# Varying a nanobody against a Streptomyces helix-turn-helix domain protein

The target is a helix-turn-helix domain protein from Streptomyces, possibly a single domain of it: MRRTTALVAEAASGAGSRCPLMSARELADFLGVPLNTVYIWNHRHQGPRAHKVGRYLRYRWPEVEAWLEARAVDRVA

The starting nanobody, numbered sequentially along its chain: QLQLVESGGGLVQAGGSMRLSCAASRNSPHIYVGWHRQAPGKQRELVAKIFGDYISYADSVKGRFTISRDNTKNTVYLQMNSLKVEDTAVYYCAAIERGGLDFYWGQGTQVTVSS

Structure prediction before any mutation:
């Protein structure tokens, strides 16, 4: 079976750096939260791990996924 | 509160097939949907997940199980083929809603694979 977004799926499976990095805005849009929320998370070290590329914040799909899963485990308890 | 209701479990012979369904109580986008399972005396483990557009499987089920979803029915499926006795477990549906990022579990459905 072929995944429809193989480029990002390959990065999620550890296929290297072919996955595009998400901007803070792209992350906010994906999660359905305001952009300012993502900036607050970064300032307070509470959100998914952010990477600086120059002066811009970037996010990797696997790290966003891990962050979400960690939140999910806490809520199950 | 979002509620997740699993169905489709039961008894099946080894080598057989079964499809589990997970129906959500409301039509909302999910950024994560997944199936987990817990065998007696073991910890709950991930079986399959969809995160955004990305699908992944536990190594023990690759090639045998397929996760899918039908957003028009707010339903997630787990197609299980070539079932083995070691697949016996309670299977749980899990989801994370977009926006609030709340995590929800279903009540579970028993899958029993007989030799």
């Amino acid at each position: 079976m072929r995944r429809t977004t193989a480029l990002v799926a390959e990065a999620a499976s550890g296929a290297g750096s072919r996955c595009p990095l998400m901007s803070a805005r792209e992350l906010a849009d994906f999660l359905g939260v305001p952009l300012n929320t993502v900036y607050i998370w970064n300032h307070r070290h509470q959100g998914p791990r952010a990477h600086k590329v120059g002066r811009y914040l970037r996010y990797r799909w696997p790290e966003v996924e891990a962050w979400l899963e960690a939140r999910a485990v806490d809520r199950v308890a | 509160q979002l509620q997740l209701v699993e169905s489709g479990g039961g008894l099946v012979q080894a080598g057989g097939s079964m499809r589990l369904s997970c129906a959500a109580s409301r039509n909302s986008p999910h950024i994560y949907v997944g199936w987990h399972r817990q065998a007696p005396g073991k910890q709950r483990e991930l079986v399959a997940k969809i995160f955004g557009d990305y699908i992944s499987y536990a190594d023990s089920v690759k090639g045998r199980f397929t996760i899918s979803r039908d957003n028009t029915k707010n339903t997630v499926y787990l197609q299980m083929n070539s079932l083995k006795v070691e697949d016996t477990a309670v299977y749980y549906c899990a989801a994370i809603e977009r926006g609030g990022l709340d995590f929800y579990w279903g009540q579970g459905t028993q899958v029993t694979v007989s030799s």

All structures and effects described here come from computation, and none from experiment.

## The binder's three CDR loops

What happens with tryptophan in place of the binder's Tyr32, in CDR1, and arginine in place of Gly99, in CDR3?

This step is predicted to destabilize the complex greatly, so the start remains the best design so far. Tyr32 only grazes target Glu69, while Gly99 forms a backbone-to-backbone hydrogen bond with target Leu31. The variant cannot be placed reliably on the target, and either larger side chain could be responsible.

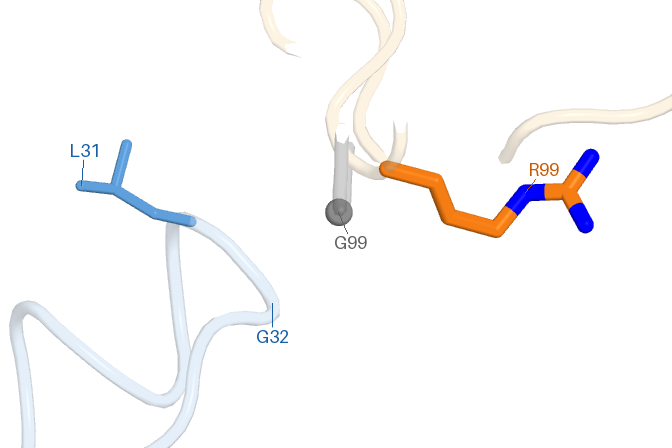
Arginine in place of Gly99, overlaid on the earlier pose near target Leu31 and Gly32, with the old side chain gray, the new one orange and target residues blue. Each close-up shows one of several predicted models, with close polar atoms joined by dashes; some don't hold up in repeat predictions, and the text doesn't count them.

How does CDR2 fare with isoleucine in place of Phe51 and arginine in place of Tyr54?

The modelled interaction gets stronger, and both changes carry forward. Ile51 keeps the phenylalanine's contacts with target Trp61 and Glu65 but gives up Phe30 and Leu68. Arg54 lies against target Trp61, as the tyrosine does, and adds a salt bridge to Glu65. The binder shifts, and its Lys49 loses its own bridge to that glutamate. Arginine plausibly suits a spot that is both aromatic and acidic, though neither change is tested alone.

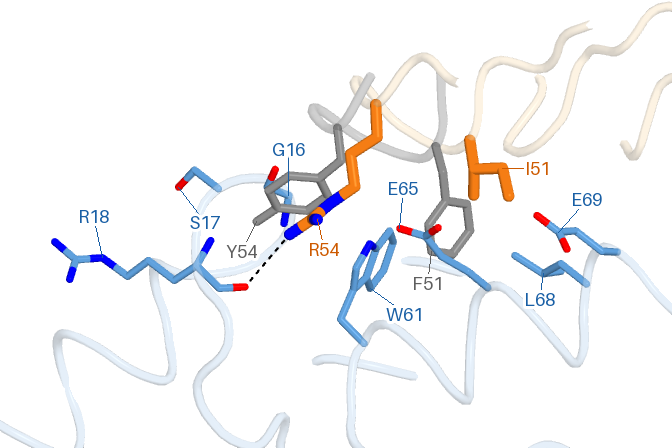
Arginine in place of Tyr54 and isoleucine in place of Phe51, near target Trp61, Glu65 and Leu68.

What does threonine in place of Gly99 do?

It makes the modelled interaction far weaker and is dropped. No dependable arrangement emerges to show the fate of the bond to target Leu31. Threonine branches right beside the backbone, which may prevent the loop shape or close approach that this bond needs.

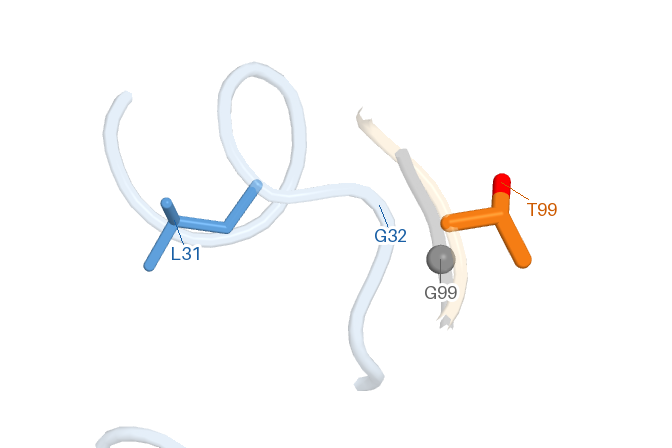
Threonine in place of Gly99, near target Leu31 and Gly32.

What about glutamine in place of Leu101 and lysine in place of Phe103, both in CDR3?

The pair is predicted to destabilize the complex and is set aside. Leu101 rests on target Leu31, Val33 and Trp41. Of these, glutamine keeps only Trp41, though its backbone still bonds to target Arg71. Lys103 retains the ring's contact with target Arg71, leaves Ala72 and Arg75, and bonds to the backbone of Glu69. Binder Lys49 loses its salt bridge to that glutamate, so both reduced nonpolar contact and disturbed charge pairing may contribute.

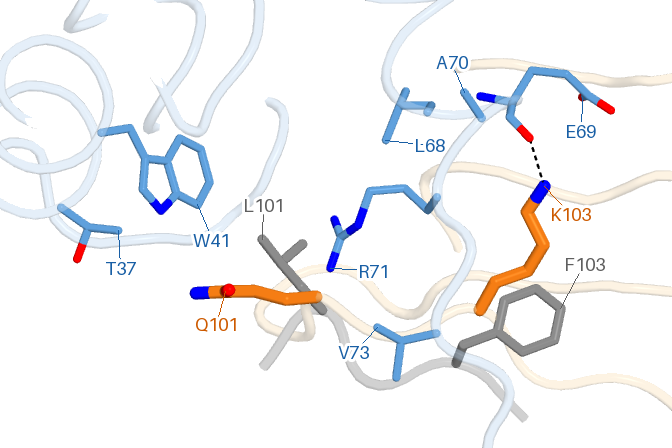
Lysine in place of Phe103 and glutamine in place of Leu101, near target Trp41, Glu69 and Arg71.

What follows from arginine in place of Lys49, in CDR2, and serine in place of Phe103?

Together they are predicted to stabilize the complex, and they join the best design so far. Lysine bridges only to target Glu69, whereas arginine's broad charged group also reaches Glu65. Ser103 keeps just target Ala72 from the ring's contacts, and binder Ile51 gains target Phe30 and Leu68. The wider charge pairing may help, but its share cannot be separated from the serine's.

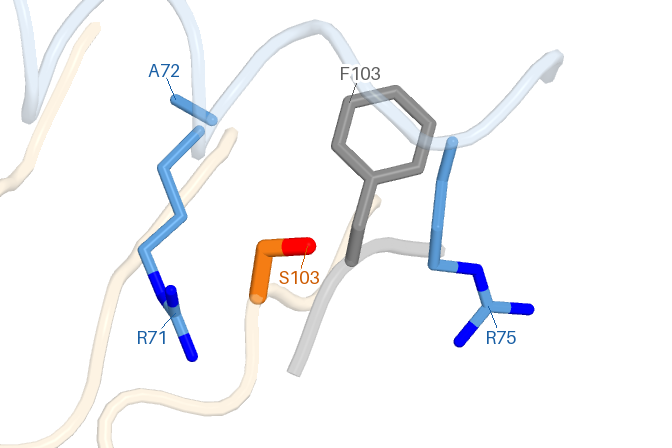
Serine in place of Phe103, near target Arg71, Ala72 and Arg75.

## CDR2 and the target's glutamates

How does the binder respond to serine in place of both Arg49 and Arg54?

Its modelled interaction gets much weaker, so the arginines stay. They supply the salt bridges to target Glu65 and Glu69, and Arg54 also leans on Trp61. The variant has no trustworthy placement, probably because short, neutral serines offer neither the reach nor the charge.

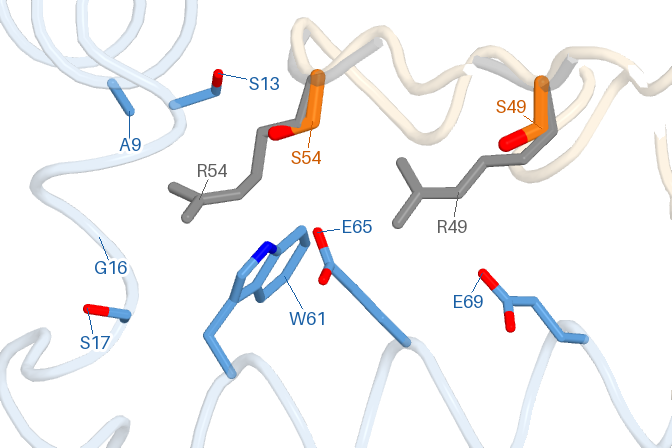
Serine in place of Arg54 and Arg49, overlaid on the earlier pose near target Trp61, Glu65 and Glu69.

What comes of proline in place of Tyr32, glutamate in place of Arg54 and tryptophan in place of Leu101?

A large destabilization is predicted, and none is kept. With no reliable structure, there are several suspects. Proline removes a ring lying on target Glu69 and Ala72, glutamate puts like charge near target Glu65, and tryptophan may crowd the leucine's site at target Leu31, Val33 and Trp41.

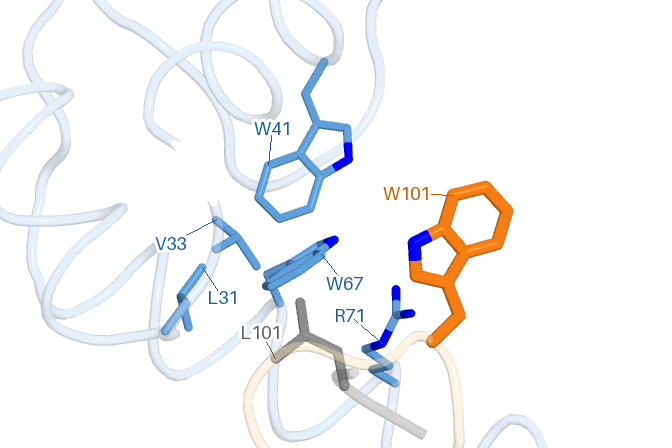
Tryptophan in place of Leu101, overlaid on the earlier pose near target Leu31, Val33 and Trp41.

And aspartate in place of Arg49, with tyrosine in place of Arg98 in CDR3?

The modelled interaction weakens sharply, and both are discarded. The binder's position becomes uncertain. Aspartate would probably repel target Glu65 and Glu69, while tyrosine may be unable to reproduce Arg98's hydrogen bonds to the backbone of target Asp29 and Phe30.

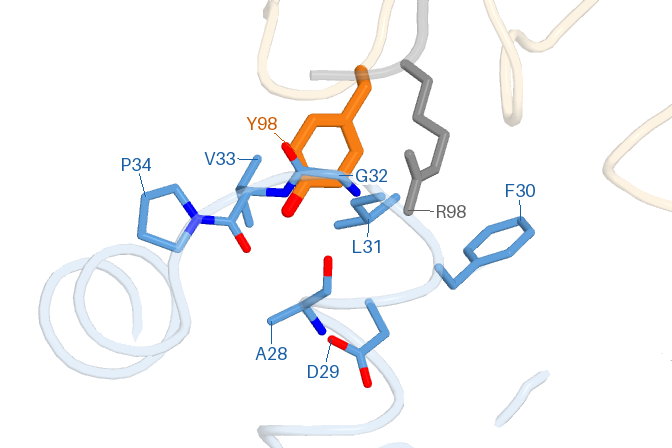
Tyrosine in place of Arg98, overlaid on the earlier pose near target Asp29, Phe30 and Gly32.

What is the effect of leucine in place of Ile51 and glycine in place of Asp53, both in CDR2?

They are predicted to destabilize the complex and go no further. The binder shifts, and position 51 trades target Phe30 for Trp61 and Glu69 while keeping Glu65 and Leu68. Neither residue at 53 has a lasting target contact, although glycine could loosen the loop.

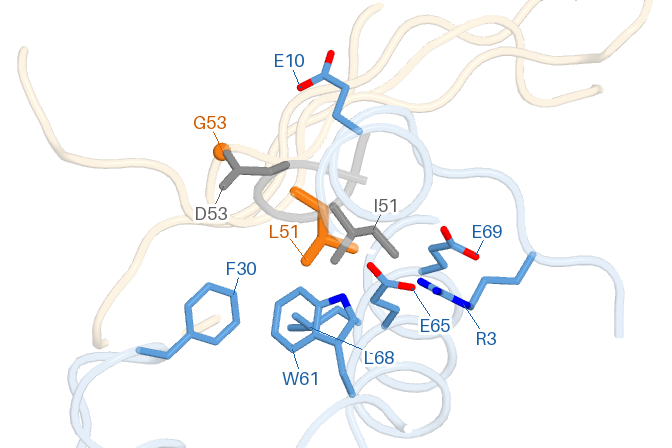
Leucine in place of Ile51 and glycine in place of Asp53, near target Phe30, Trp61, Glu65 and Leu68.

What if glycine in place of Asp53 comes with lysine in place of Arg49?

The modelled interaction gets weaker, leaving the best design so far unchanged. Lysine holds target Glu69 but not Glu65, and binder Ile51 comes away from target Phe30 and Leu68. This fits a preference for arginine at 49, though Gly53, still without a steady contact, may share the cost.

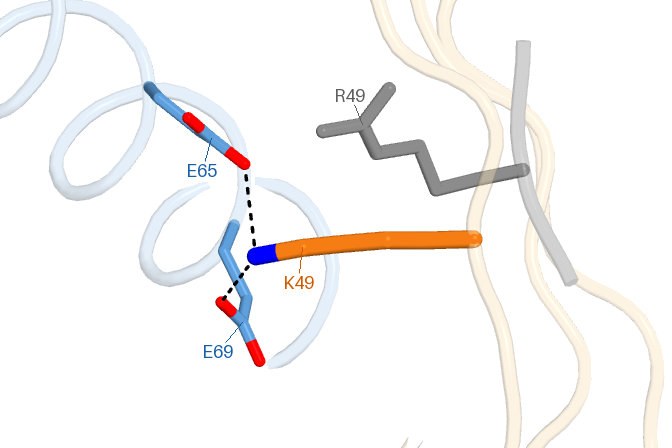
Lysine in place of Arg49, near target Glu65 and Glu69.

## CDR3 and the surface around target Leu68

How does threonine in place of Gly100, in CDR3, turn out?

It is predicted to stabilize the complex and is carried forward. Either residue only brushes target Arg71, and the contact gained lies elsewhere, between the binder's framework Leu46 and target Glu69. The local contacts do not explain the result, though threonine may stiffen the loop.

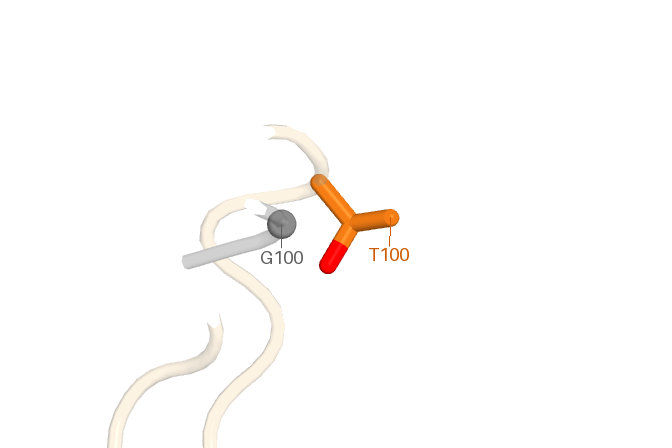
Threonine in place of Gly100, with no target residue near enough to be drawn.

What does leucine in place of Ile51 do by itself?

The modelled interaction gets far weaker, so isoleucine stays. Leucine keeps target Phe30 and Glu65 and adds Trp61 and Leu68, while binder Ile96 loses target Arg71. These contacts hardly account for so large a drop: touching more residues need not mean fitting better.

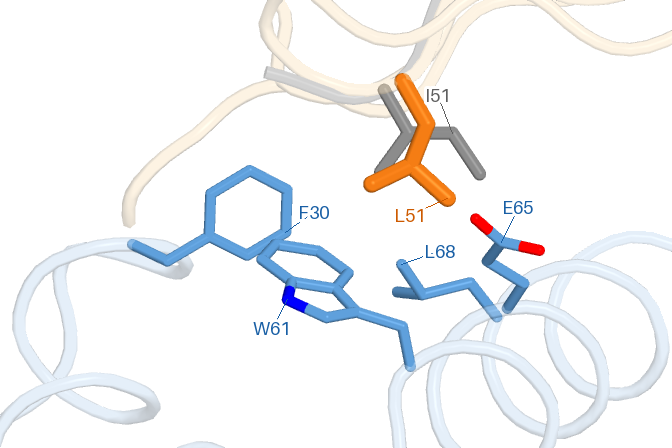
Leucine in place of Ile51, near target Phe30, Trp61, Glu65 and Leu68.

How do lysine in place of Arg49 and phenylalanine in place of Ser103 compare?

This return to the starting residues is predicted to destabilize the complex severely and is rejected. Lysine still bridges to target Glu69. Phenylalanine covers target Arg71, Ala72 and Arg75, but lacks the hydrogen bond from Ser103's backbone to Arg75. Binder Tyr32 and Leu46 lose target Glu69, and binder Ile96 loses target Arg71, suggesting that the pair disturbs the surrounding fit.

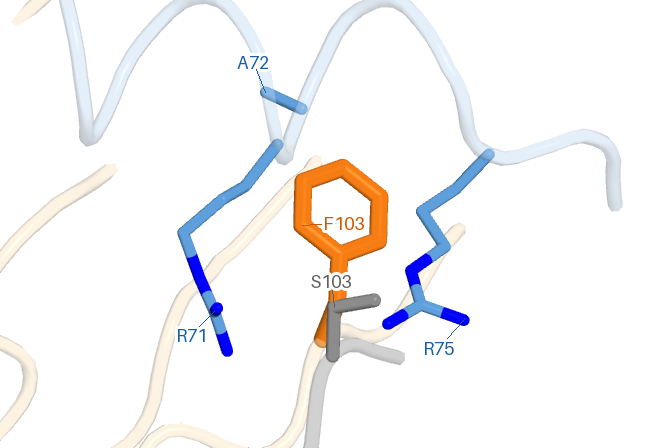
Phenylalanine in place of Ser103, near target Arg71, Ala72 and Arg75.

What results from leucine in place of Ile31 in CDR1, proline in place of Arg98 and asparagine in place of Ser103?

The result is a much weaker modelled interaction, and all are dropped. In the best design so far, Ile31 nestles against target Phe30, Leu31 and Leu68, and Ser103's backbone bonds to target Arg75. Proline cannot supply Arg98's hydrogen bonds to target Asp29 and Phe30, making it a likely culprit, but there is no credible structure to confirm this.

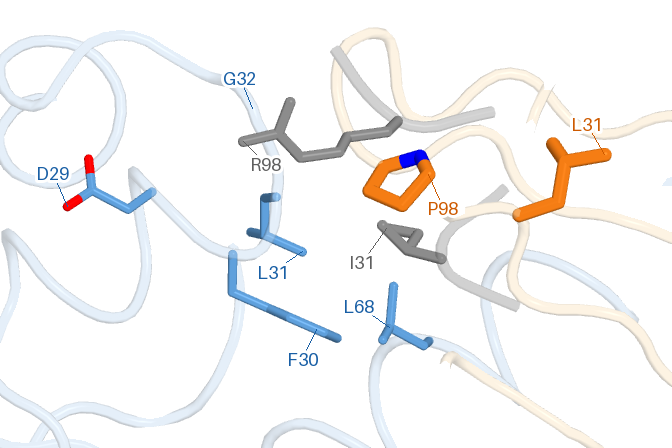
Proline in place of Arg98 and leucine in place of Ile31, overlaid on the earlier pose near target Asp29, Phe30 and Leu68.

What about aspartate in place of Ile96, in CDR3?

It is predicted to destabilize the complex greatly and is not kept. Isoleucine's packing against target Leu68, Arg71 and Ala72 gives way to a salt bridge with Arg71, and binder Leu101 no longer rests on that arginine. The new charge pair apparently cannot repay the lost nonpolar contact.

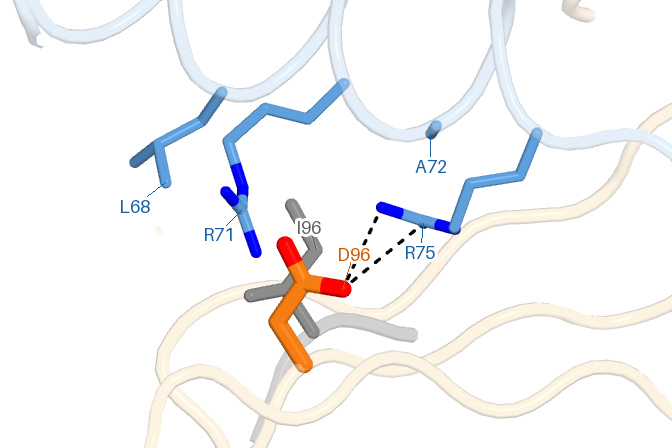
Aspartate in place of Ile96, near target Leu68, Arg71 and Ala72.

## Around target Trp61 and the stretch from Asp29 to Val33

What happens in CDR2 with lysine in place of Arg49 and arginine in place of Gly52?

The modelled interaction weakens, and neither is retained. Where glycine merely skims target Phe30, Arg52 lies against it and Trp61, and Lys49 keeps the bridge to target Glu69. However, binder Ile51 loses target Phe30 and binder Leu46 loses target Glu69, which may outweigh the additions.

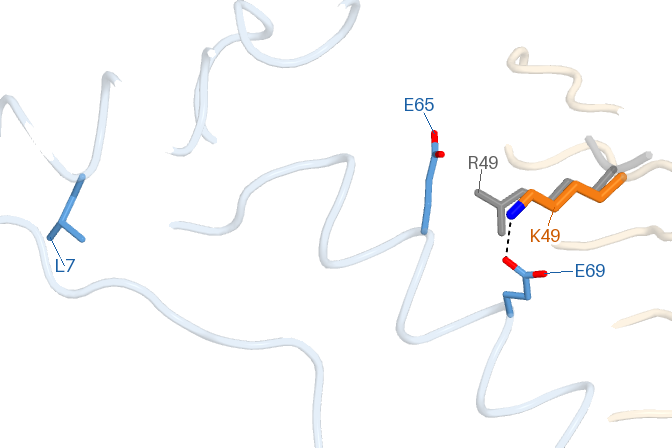
Lysine in place of Arg49, near target Leu7, Glu65 and Glu69.

How does the design fare with leucine in place of Tyr32 and glutamate in place of Arg54?

The prediction is a far less stable complex, so both are left behind. Tyr32 sits against target Leu68, Glu69 and Ala72, and Arg54 touches target Trp61 and bridges to Glu65. The variant cannot be positioned with any certainty. Charge repulsion is a plausible cause, though glutamate at 54 again comes with the loss of Tyr32.

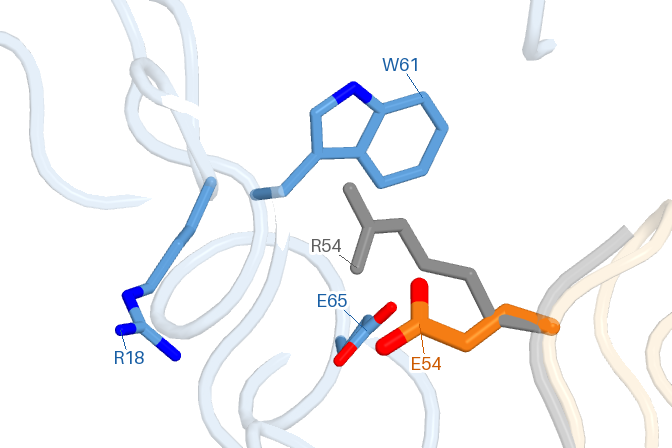
Glutamate in place of Arg54, overlaid on the earlier pose near target Arg18, Trp61 and Glu65.

What follows from leucine in place of His30, lysine in place of Tyr57 and asparagine in place of Gly99, one in each CDR?

The modelled interaction gets stronger, and all enter the best design so far. Asn99 preserves the backbone bond to target Leu31, and also touches target Gly32 and hydrogen-bonds to its backbone. Binder positions 30 and 57 make no lasting contact before or after. Asparagine, which tolerates glycine-like backbone shapes better than threonine, offers the most visible explanation, but this step does not isolate it.

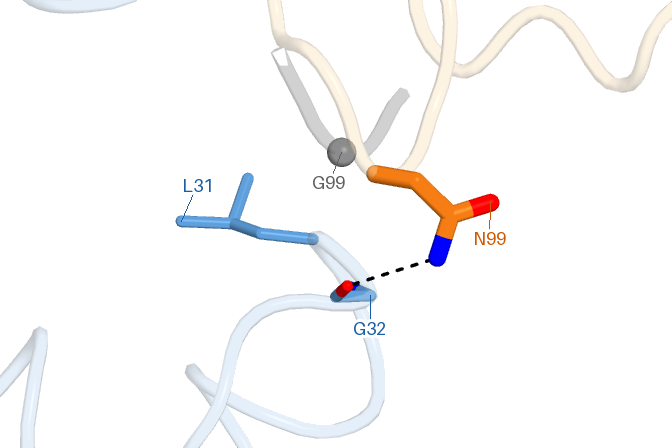
Asparagine in place of Gly99, near target Leu31 and Gly32.

What does methionine in place of Arg98 do?

It is predicted to destabilize the complex heavily, so arginine stays. Methionine touches target Val33 but lacks the hydrogen bonds to the backbone of Asp29 and Phe30. The binder shifts, breaking Arg54's bridge to target Glu65 and Asn99's backbone bond to target Leu31. Arginine's hydrogen-bonding tip seems to help hold the whole interface in register.

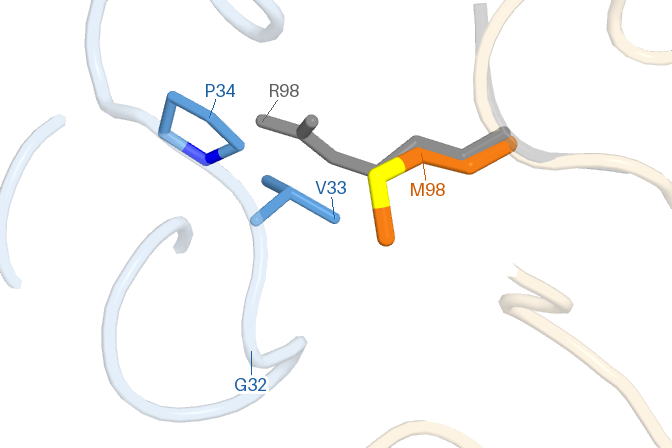
Methionine in place of Arg98 near target Gly32, Val33 and Pro34, with the old binder overlaid on the new pose.

## The whole interface

The best design overall is: QLQLVESGGGLVQAGGSMRLSCAASRNSPLIYVGWHRQAPGKQRELVARIIGDRISKADSVKGRFTISRDNTKNTVYLQMNSLKVEDTAVYYCAAIERNTLDSYWGQGTQVTVSS

It differs from the start by Leu30, Arg49, Ile51, Arg54, Lys57, Asn99, Thr100 and Ser103, and its modelled interaction is far stronger.

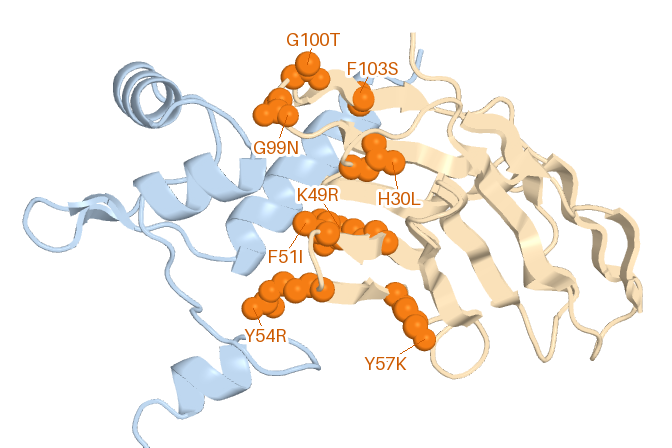
The whole final complex, with the target pale blue, the binder pale orange and side chains that differ from the start as orange spheres.

What does this target want from a binder?

The predictions favor arginines at binder positions 49 and 54, facing target Glu65 and Glu69, and another at 98 to hydrogen-bond to the backbone of target Asp29 and Phe30. They favor nonpolar side chains of the proper shape: isoleucines at 51 and 96, which join binder Ile31 around target Leu68, and leucine at 101 against target Leu31, Val33 and Trp41. Glycine or asparagine at 99 preserves the backbone pairing with target Leu31, and threonine is preferred to glycine at 100. Tyrosine at 32 and serine at 103 also appear in the favored designs, although their support, like that for 49, 54 and 101, comes only from combined changes.

The predictions argue against acidic or short side chains at 49 and 54, any tested replacement of Arg98, threonine at 99, aspartate at 96 and even the seemingly mild leucine at 51.